The target is a LysR-type helix-turn-helix domain-containing protein from Bacteroidota, shown here as what may be a single domain. Its site is a mostly helical surface bearing both charged and nonpolar side chains.

Target sequence: MNYKIKSRIWIESENGVFLGEGRVRLLKAIADTGSLSKAASSLDMSYKKAWKLLDSINKTAKKPLVITSTGGKGGGGANLTSYGEKVIETFDTINQKCWEFLDNELKNISL

The binder is a nanobody whose starting design has no dependable predicted pose on the target.

Starting sequence: EVQLVESGGGVVQPGGSLRLSCVASRIVRRPRTMAWYRQTPGNQRDWLATIDLEDDTRYADSVKGRFTVSRDNAKNTVYLQMNSLRPEDTALYYCRDLWRDYWGQGTLVTVSS

In silico complex, binder last:
Amino acid sequence: MNYKIKSRIWIESENGVFLGEGRVRLLKAIADTGSLSKAASSLDMSYKKAWKLLDSINKTAKKPLVITSTGGKGGGGANLTSYGEKVIETFDTINQKCWEFLDNELKNISL
Amino acid sequence: EVQLVESGGGVVQPGGSLRLSCVASRIVRRPRTMAWYRQTPGNQRDWLATIDLEDDTRYADSVKGRFTVSRDNAKNTVYLQMNSLRPEDTALYYCRDLWRDYWGQGTLVTVSS
Repeated sequence: MNYKIKSRIWIESENGVFLGEGRVRLLKAIADTGSLSKAASSLDMSYKKAWKLLDSINKTAKKPLVITSTGGKGGGGANLTSYGEKVIETFDTINQKCWEFLDNELKNISL
Repeated sequence: EVQLVESGGGVVQPGGSLRLSCVASRIVRRPRTMAWYRQTPGNQRDWLATIDLEDDTRYADSVKGRFTVSRDNAKNTVYLQMNSLRPEDTALYYCRDLWRDYWGQGTLVTVSS
């Protein structure tokens, strides 16, 4: 019998949830597509929900993670700031360290 | 869809060296956190090394001082330099992209006389 320990983490501030798996997925999709609309679509998420999540992230952040442009009639775009990229990489690194710890603990227990 | 392709595995004597490569099958616009793992039959994949966005590296105790992870962003390639190889390093070696949580198919390293 082969087991795997699973985990989920999130980061909170005094102002609420800053980052979690879902929010990081949205930020990565923005980075990959350059568009909040396309990012939302790729995650099977409404534009309104994606916008509210992004707004919530920016309100709990020390600096903006995403820069948007409205582009007027031609539409807008969205890109991560350098701060946003660093924060995502930090979150991914913490996750990997958690996975490493849990995998090692699993080797030392009997189930 | 991005795929990772490992290469550089083979048969080597104890004390020998190999360099593994991991190439993304499509152009990656930005560096990503990448990791190397290995797997022996009947066991889970064990973490070996990580290189982050800023090229800072981390290593498992079992390989620290013997293995070095590095990156060539121009070639979209991550390397694992393995020195002072031992029979217990015999395994299937994988690279992993943490951004998309993708794995390569693996490259076999055999360390034997």

Numbering runs sequentially along each chain, following no antibody scheme, and mutations always refer to the binder. Our verdicts on binding rest on predicted interfaces, so structures and outcomes alike are computed, not measured.

## D52L

Where does D52L stand against the starting design? Ahead, in predicted binding. The nanobody now settles on the target, with Leu52 of CDR2 resting against the target's Glu89. An aspartate here would plausibly repel that glutamate, whereas leucine can lie along its carbon stem. We carry D52L forward.

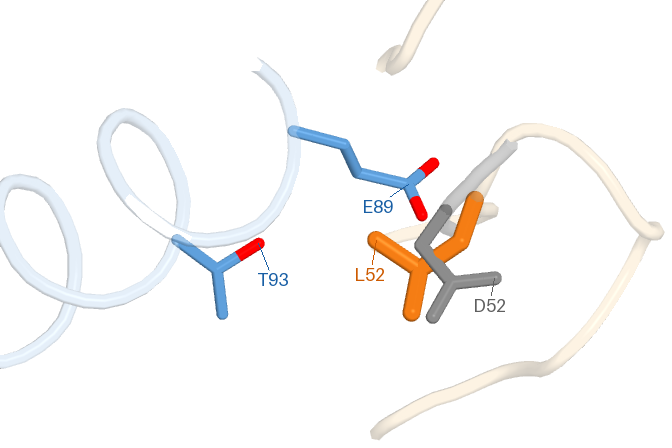
D52L near the target's Glu89 and Thr93, with the old side chain gray, the new one orange and target residues blue. The close-ups each come from a single predicted structure, whose polar contacts are dashed; the text counts only contacts that most of the models share.

## R58D+W99R

Does R58D+W99R weaken or strengthen binding? It greatly weakens predicted binding, leaving no reliable pose. In CDR2, Arg58 had hydrogen-bonded to the target's Gln96. In CDR3, Trp99 had lain against the target's Lys28, Ala31 and Ile88. Arginine seems ill suited to that largely nonpolar patch beside a lysine, but we cannot separate the two mutations.

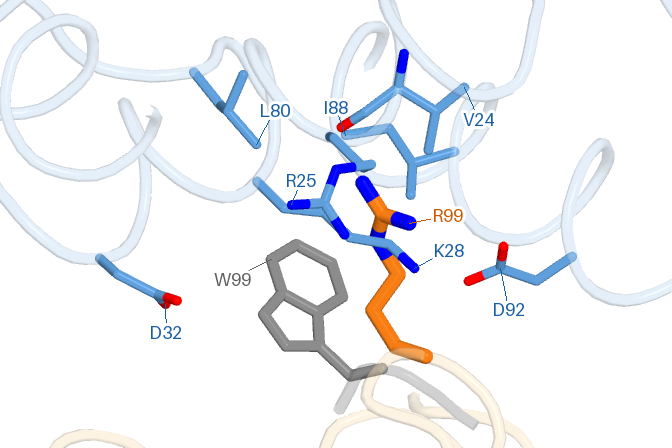
W99R laid onto the earlier pose, near the target's Lys28, Asp32 and Ile88.

## W99F

Does W99F make the nanobody bind better? No, it is predicted to bind worse. Phenylalanine keeps the backbone hydrogen bond to the target's Lys28 and the packing against Lys28, Ala31 and Ile88. Lacking tryptophan's ring nitrogen, it loses the hydrogen bond to the target's Asp32, which may be the cost in this setting.

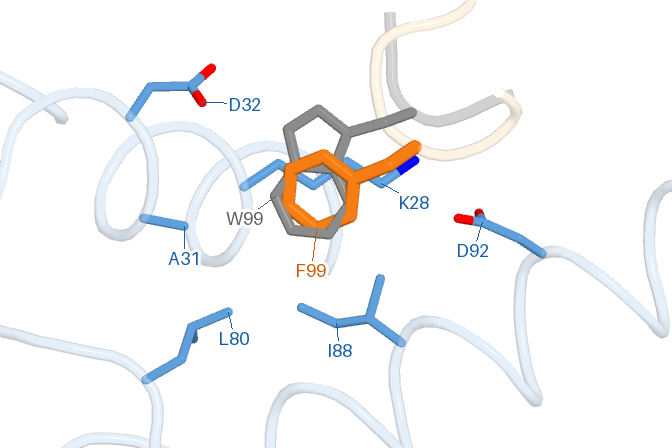
W99F among the target's Lys28, Ala31, Asp32 and Ile88.

## R32Y+E54S+W99F

Does R32Y+E54S+W99F gain or lose affinity against the best design so far? It gains predicted affinity. In CDR1, Arg32 gives up a salt bridge to the target's Asp32, while Tyr32 meets the target's Ala31 and Glu85, hydrogen-bonding to the latter. Ser54 removes a CDR2 negative charge and just brushes the target's Glu89. Phe99 behaves as before.

Elsewhere, the binder's Leu98 gains contact with the target's Asp92 and Trp99, and framework Trp47 with Gln96, while Leu53 stops packing on Glu89. Since W99F alone was unfavorable, its companions presumably compensate, though neither is isolated. All three are kept.

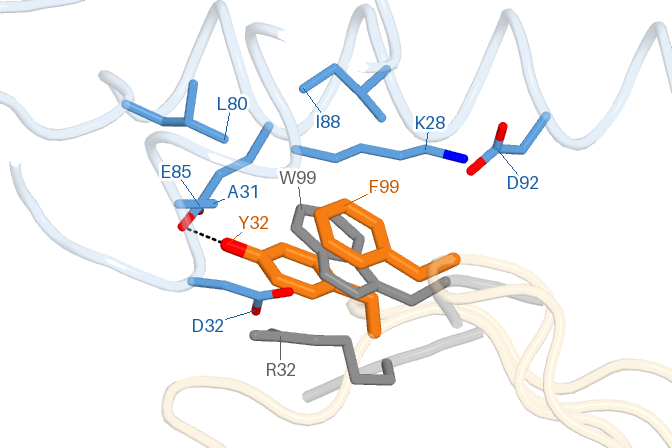
W99F and R32Y near the target's Lys28, Ala31, Glu85 and Ile88.

## L98V

Does L98V improve or worsen binding? It worsens predicted binding sharply, and the pose becomes uncertain. Leu98 in CDR3 had spanned the target's Asp92, Gln96 and Trp99. Valine is also nonpolar, but shorter and branched nearer the backbone, so reach and shape probably matter here.

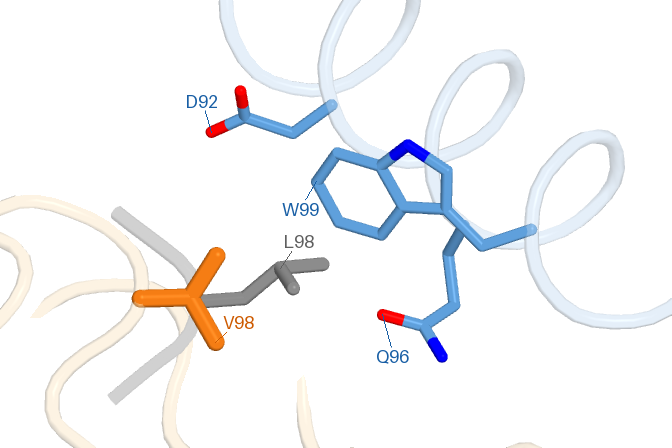
L98V beside the target's Asp92, Gln96 and Trp99.

## V28I+R29K

What happens when the binder carries V28I+R29K? Predicted binding improves, and both CDR1 mutations stay. Position 28 makes no lasting contact either way. Lys29 gives up Arg29's hydrogen bonds to the target's Asn79 and Ala31 backbone, and its contact with Asp32. The binder's Arg30 now leans on the target's Glu85, while Tyr32 leaves Ala31. The loop may sit better, but the contacts do not clearly explain the gain.

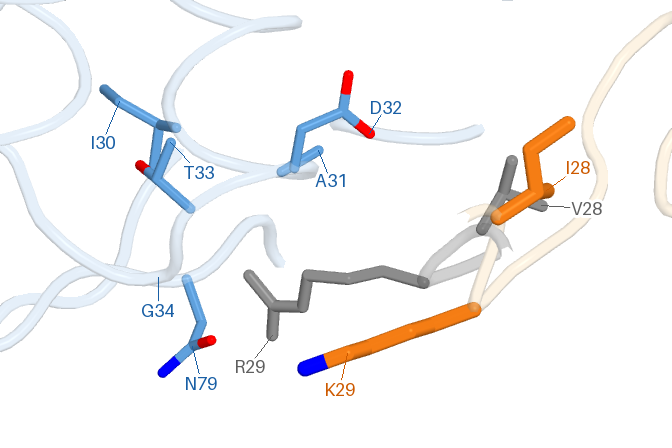
V28I and R29K near the target's Ala31, Asp32 and Asn79.

## Y32D+T33N+R100K

Where does Y32D+T33N+R100K stand against the best design so far? Far behind in the prediction, with no settled pose. Three polar links are at stake: Tyr32 and Thr33 of CDR1 had hydrogen-bonded to the target's Glu85 and Glu89 respectively, and Arg100 of CDR3 had a salt bridge to its Asp32. An aspartate facing Glu85 invites repulsion, though any of the three could be responsible.

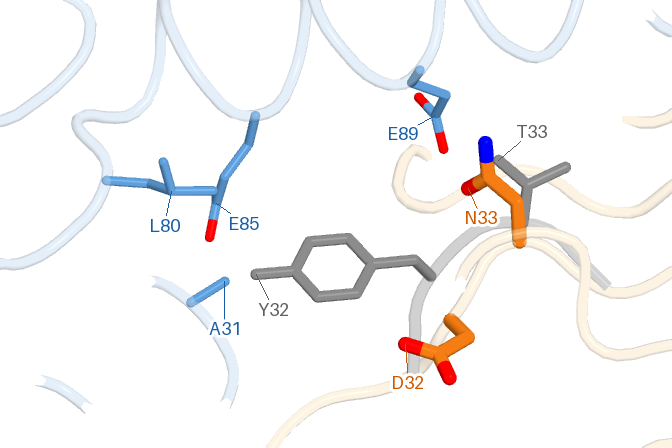
Y32D and T33N laid onto the earlier pose, near the target's Glu85 and Glu89.

## T50Y

Does T50Y weaken or strengthen binding? The model has it much weaker. Thr50 in CDR2 had hydrogen-bonded to the target's Gln96; tyrosine instead presses on Thr93. The binder's Arg96 picks up a bond to Gln96 and Leu53 packs on Glu89, but Arg30 and Tyr32 both lose the target's Glu85. The larger ring seems to shift the nanobody at CDR1's expense.

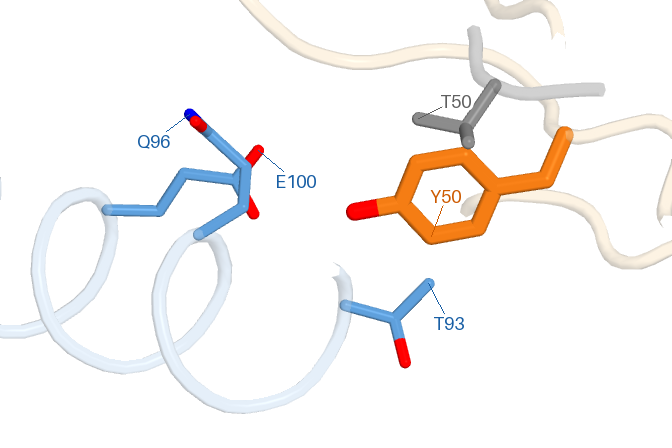
T50Y beside the target's Thr93, Gln96 and Glu100.

## F99W

Does restoring tryptophan with F99W make the nanobody bind better? No, predicted binding falls steeply. Trp99 regains the hydrogen bond to the target's Asp32 but loses Ala31 and the backbone bond to Lys28. The binder's Arg30 and Tyr32 again let go of Glu85. Tryptophan was preferred earlier, so the better ring apparently depends on the surrounding residues.

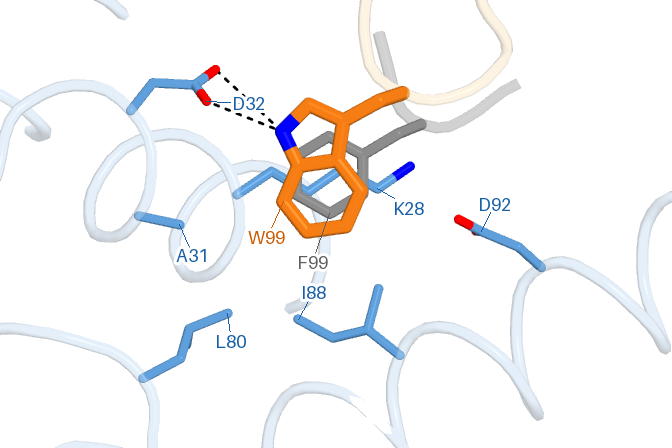
F99W among the target's Lys28, Ala31, Asp32 and Ile88.

## T33N

Does T33N on its own gain or lose affinity? It loses a great deal of predicted affinity, and no trustworthy pose remains. Thr33 had hydrogen-bonded to the target's Glu89. Asparagine can also donate such a bond, but with different reach and geometry, so polarity alone seems insufficient. This mutation could by itself account for the earlier Y32D+T33N+R100K result.

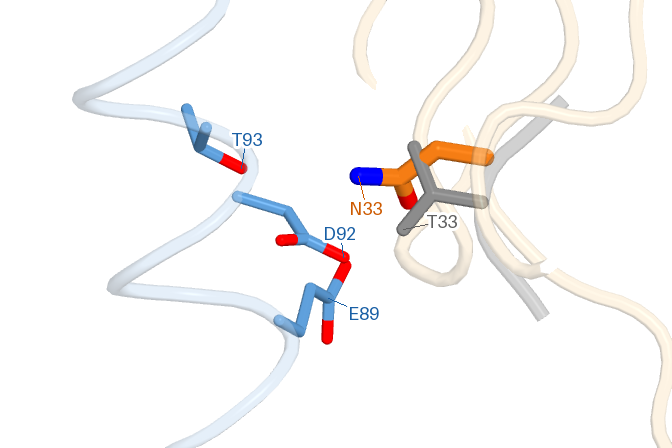
T33N near the target's Glu89, Asp92 and Thr93.

## P31L

Does P31L improve or worsen binding? It improves predicted binding, and we keep it. Neither residue at this CDR1 position holds a contact with the target, and neighboring Arg30 stops packing against the target's Glu85. Contacts therefore offer no explanation; removing proline's backbone constraint may help the loop settle.

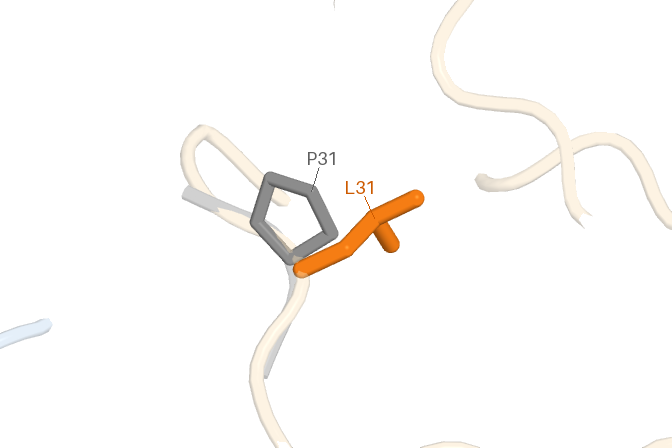
P31L, with no target residue close enough to be drawn.

## L98R

What happens when the binder carries L98R? Predicted binding deteriorates badly, with no credible pose. We might expect arginine to pair with the target's Asp92, but leucine had packed against that residue, Gln96 and Trp99 together. Taken with L98V, this suggests a spot that needs a well-fitting nonpolar side chain.

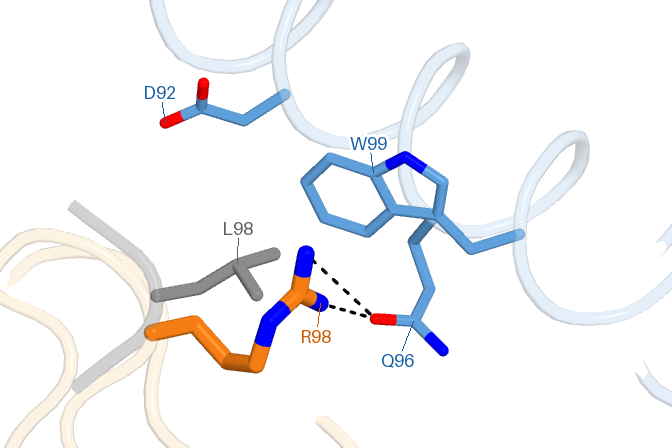
L98R beside the target's Asp92, Gln96 and Trp99.

## L53P+L98F+F99L

Where does L53P+L98F+F99L stand against the best design so far? Well behind, by a wide predicted margin, and without a dependable pose. Leu53 in CDR2 had packed on the target's Glu85 and made a backbone hydrogen bond to Glu89; proline has no backbone NH to donate. The other mutations reshape both nonpolar CDR3 contacts, so the blame cannot be divided.

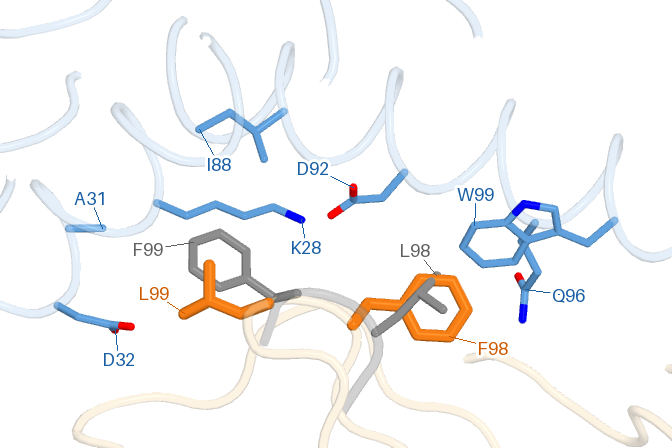
L98F and F99L laid onto the earlier pose, near the target's Lys28, Ile88, Gln96 and Trp99.

## L52I+R96Y+F99L

Does L52I+R96Y+F99L weaken or strengthen binding? It weakens computed binding severely. Ile52 still meets the target's Glu89, and the binder's Tyr96 only grazes the target's Trp99, as Arg96 did. Leu99 still touches the target's Lys28, but loses Ala31 and Ile88, and its backbone bond moves to Arg25. Losing the aromatic ring is the likeliest cause, though it is not isolated.

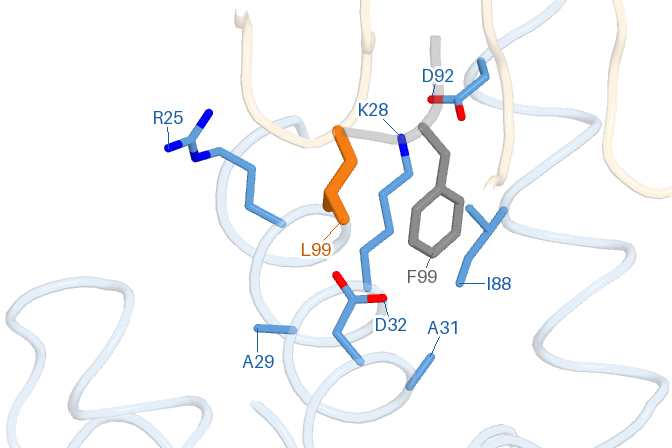
F99L near the target's Arg25, Lys28, Ala31 and Ile88.

## R58D+F99W

Does R58D+F99W make the nanobody bind better? No, predicted binding stays about the same, and neither mutation is kept. Arg58 had bonded to the target's Gln96 and Glu100 while lying against the like-charged Lys97. Asp58 trades these for a salt bridge to Lys97.

The binder's Trp99 retains the target's Lys28 and Ile88, swapping Ala31 for Leu80 and Glu89. Tyr32 also reaches Glu89, while Thr50 loses its bond to Gln96. Why is tryptophan tolerated now? Either R58D or the intervening P31L could be the reason.

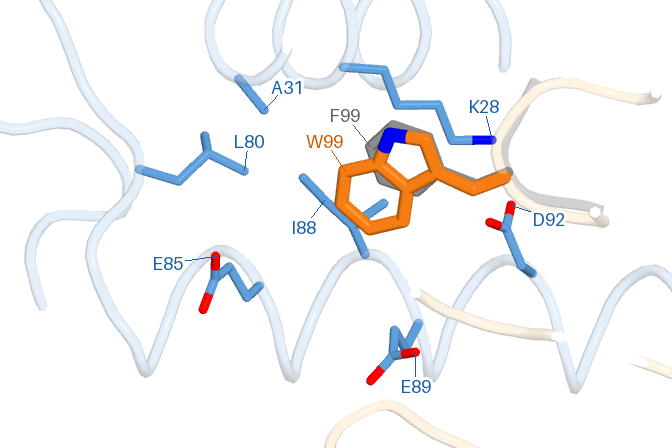
F99W among the target's Lys28, Leu80, Ile88 and Glu89.

## R30W+A35Y

Does R30W+A35Y gain or lose affinity? It loses heavily in predicted affinity, and the pose is no longer well defined. In the best design so far, Arg30 forms a salt bridge with the target's Glu85, which tryptophan cannot replace. Ala35, also in CDR1, only skims the target's Gln96, and a tyrosine may crowd it. Either mutation could be responsible.

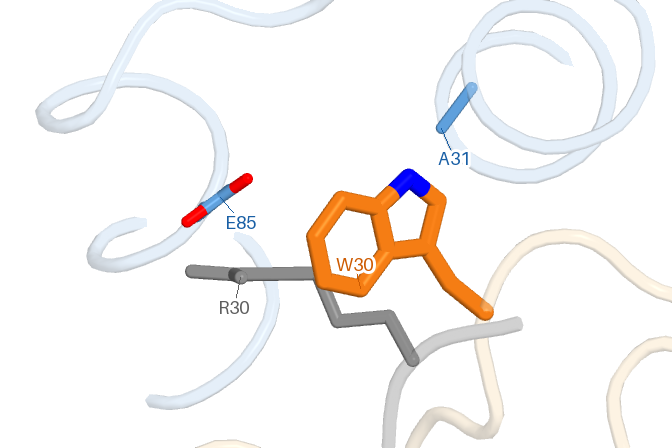
R30W near the target's Ala31 and Glu85.

## Y32D+L53M+L98T

Does Y32D+L53M+L98T improve or worsen binding? It is predicted to worsen it greatly, leaving no convincing pose. Tyr32 and Leu53 had both rested on the target's Glu85, which would now face a like charge at position 32. Threonine at 98 is short and branched like the valine tried earlier. Both are plausible liabilities, and methionine's share is unknown.

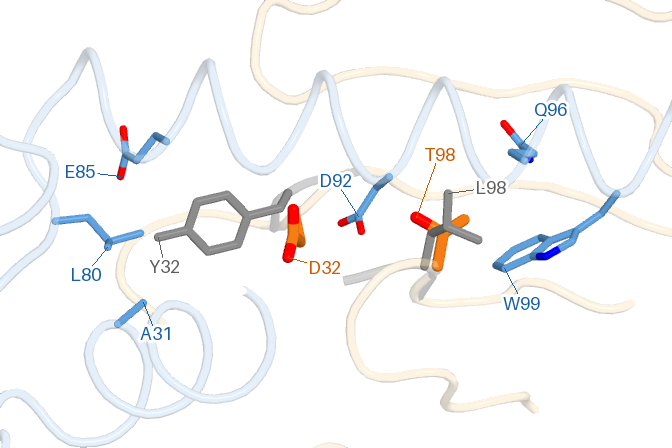
Y32D and L98T laid onto the earlier pose, near the target's Glu85, Asp92, Gln96 and Trp99.

## The design and its interface

The best design overall carries V28I+R29K+P31L+R32Y+D52L+E54S+W99F. Its predicted binding is far better than the starting design's, and its interface is modelled with confidence.

Final sequence: EVQLVESGGGVVQPGGSLRLSCVASRIIKRLYTMAWYRQTPGNQRDWLATILLSDDTRYADSVKGRFTVSRDNAKNTVYLQMNSLRPEDTALYYCRDLFRDYWGQGTLVTVSS

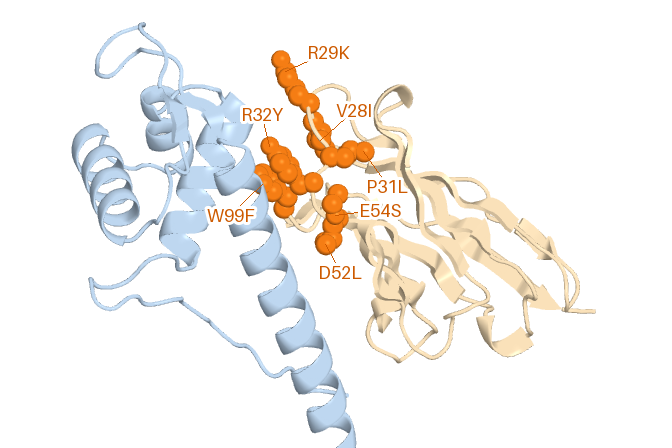
The whole final complex, with the target pale blue, the binder pale orange and side chains that differ from the start as orange spheres.

So what does this target want? The predictions favor two nonpolar contacts from CDR3: leucine at 98 against the target's Asp92, Gln96 and Trp99, and an aromatic ring at 99 against its Lys28, Ala31 and Ile88. Phenylalanine serves there in the final design, while tryptophan depends on its surroundings.

They also favor complementing the target's acidic residues. Its Glu85 takes the binder's Arg30, Tyr32 and Leu53; its Glu89 takes Thr33, Leu52 and the Leu53 backbone; and its Asp32 pairs with Arg100. Further along, the binder's small Thr50 hydrogen-bonds to the target's Gln96, framework Trp47 rests on Glu100, and Arg58 bonds to both, although aspartate at 58 was tolerated in one combination.

The clearest things to avoid, each seen in a single mutation, are valine or arginine at 98, asparagine at 33, tyrosine at 50 and aspartate at 52. Aspartate at 32, proline at 53 and nonaromatic residues at 99 are suspect only from combined mutations. The predictions also favor attention to CDR1 residues that do not touch the target, as P31L shows.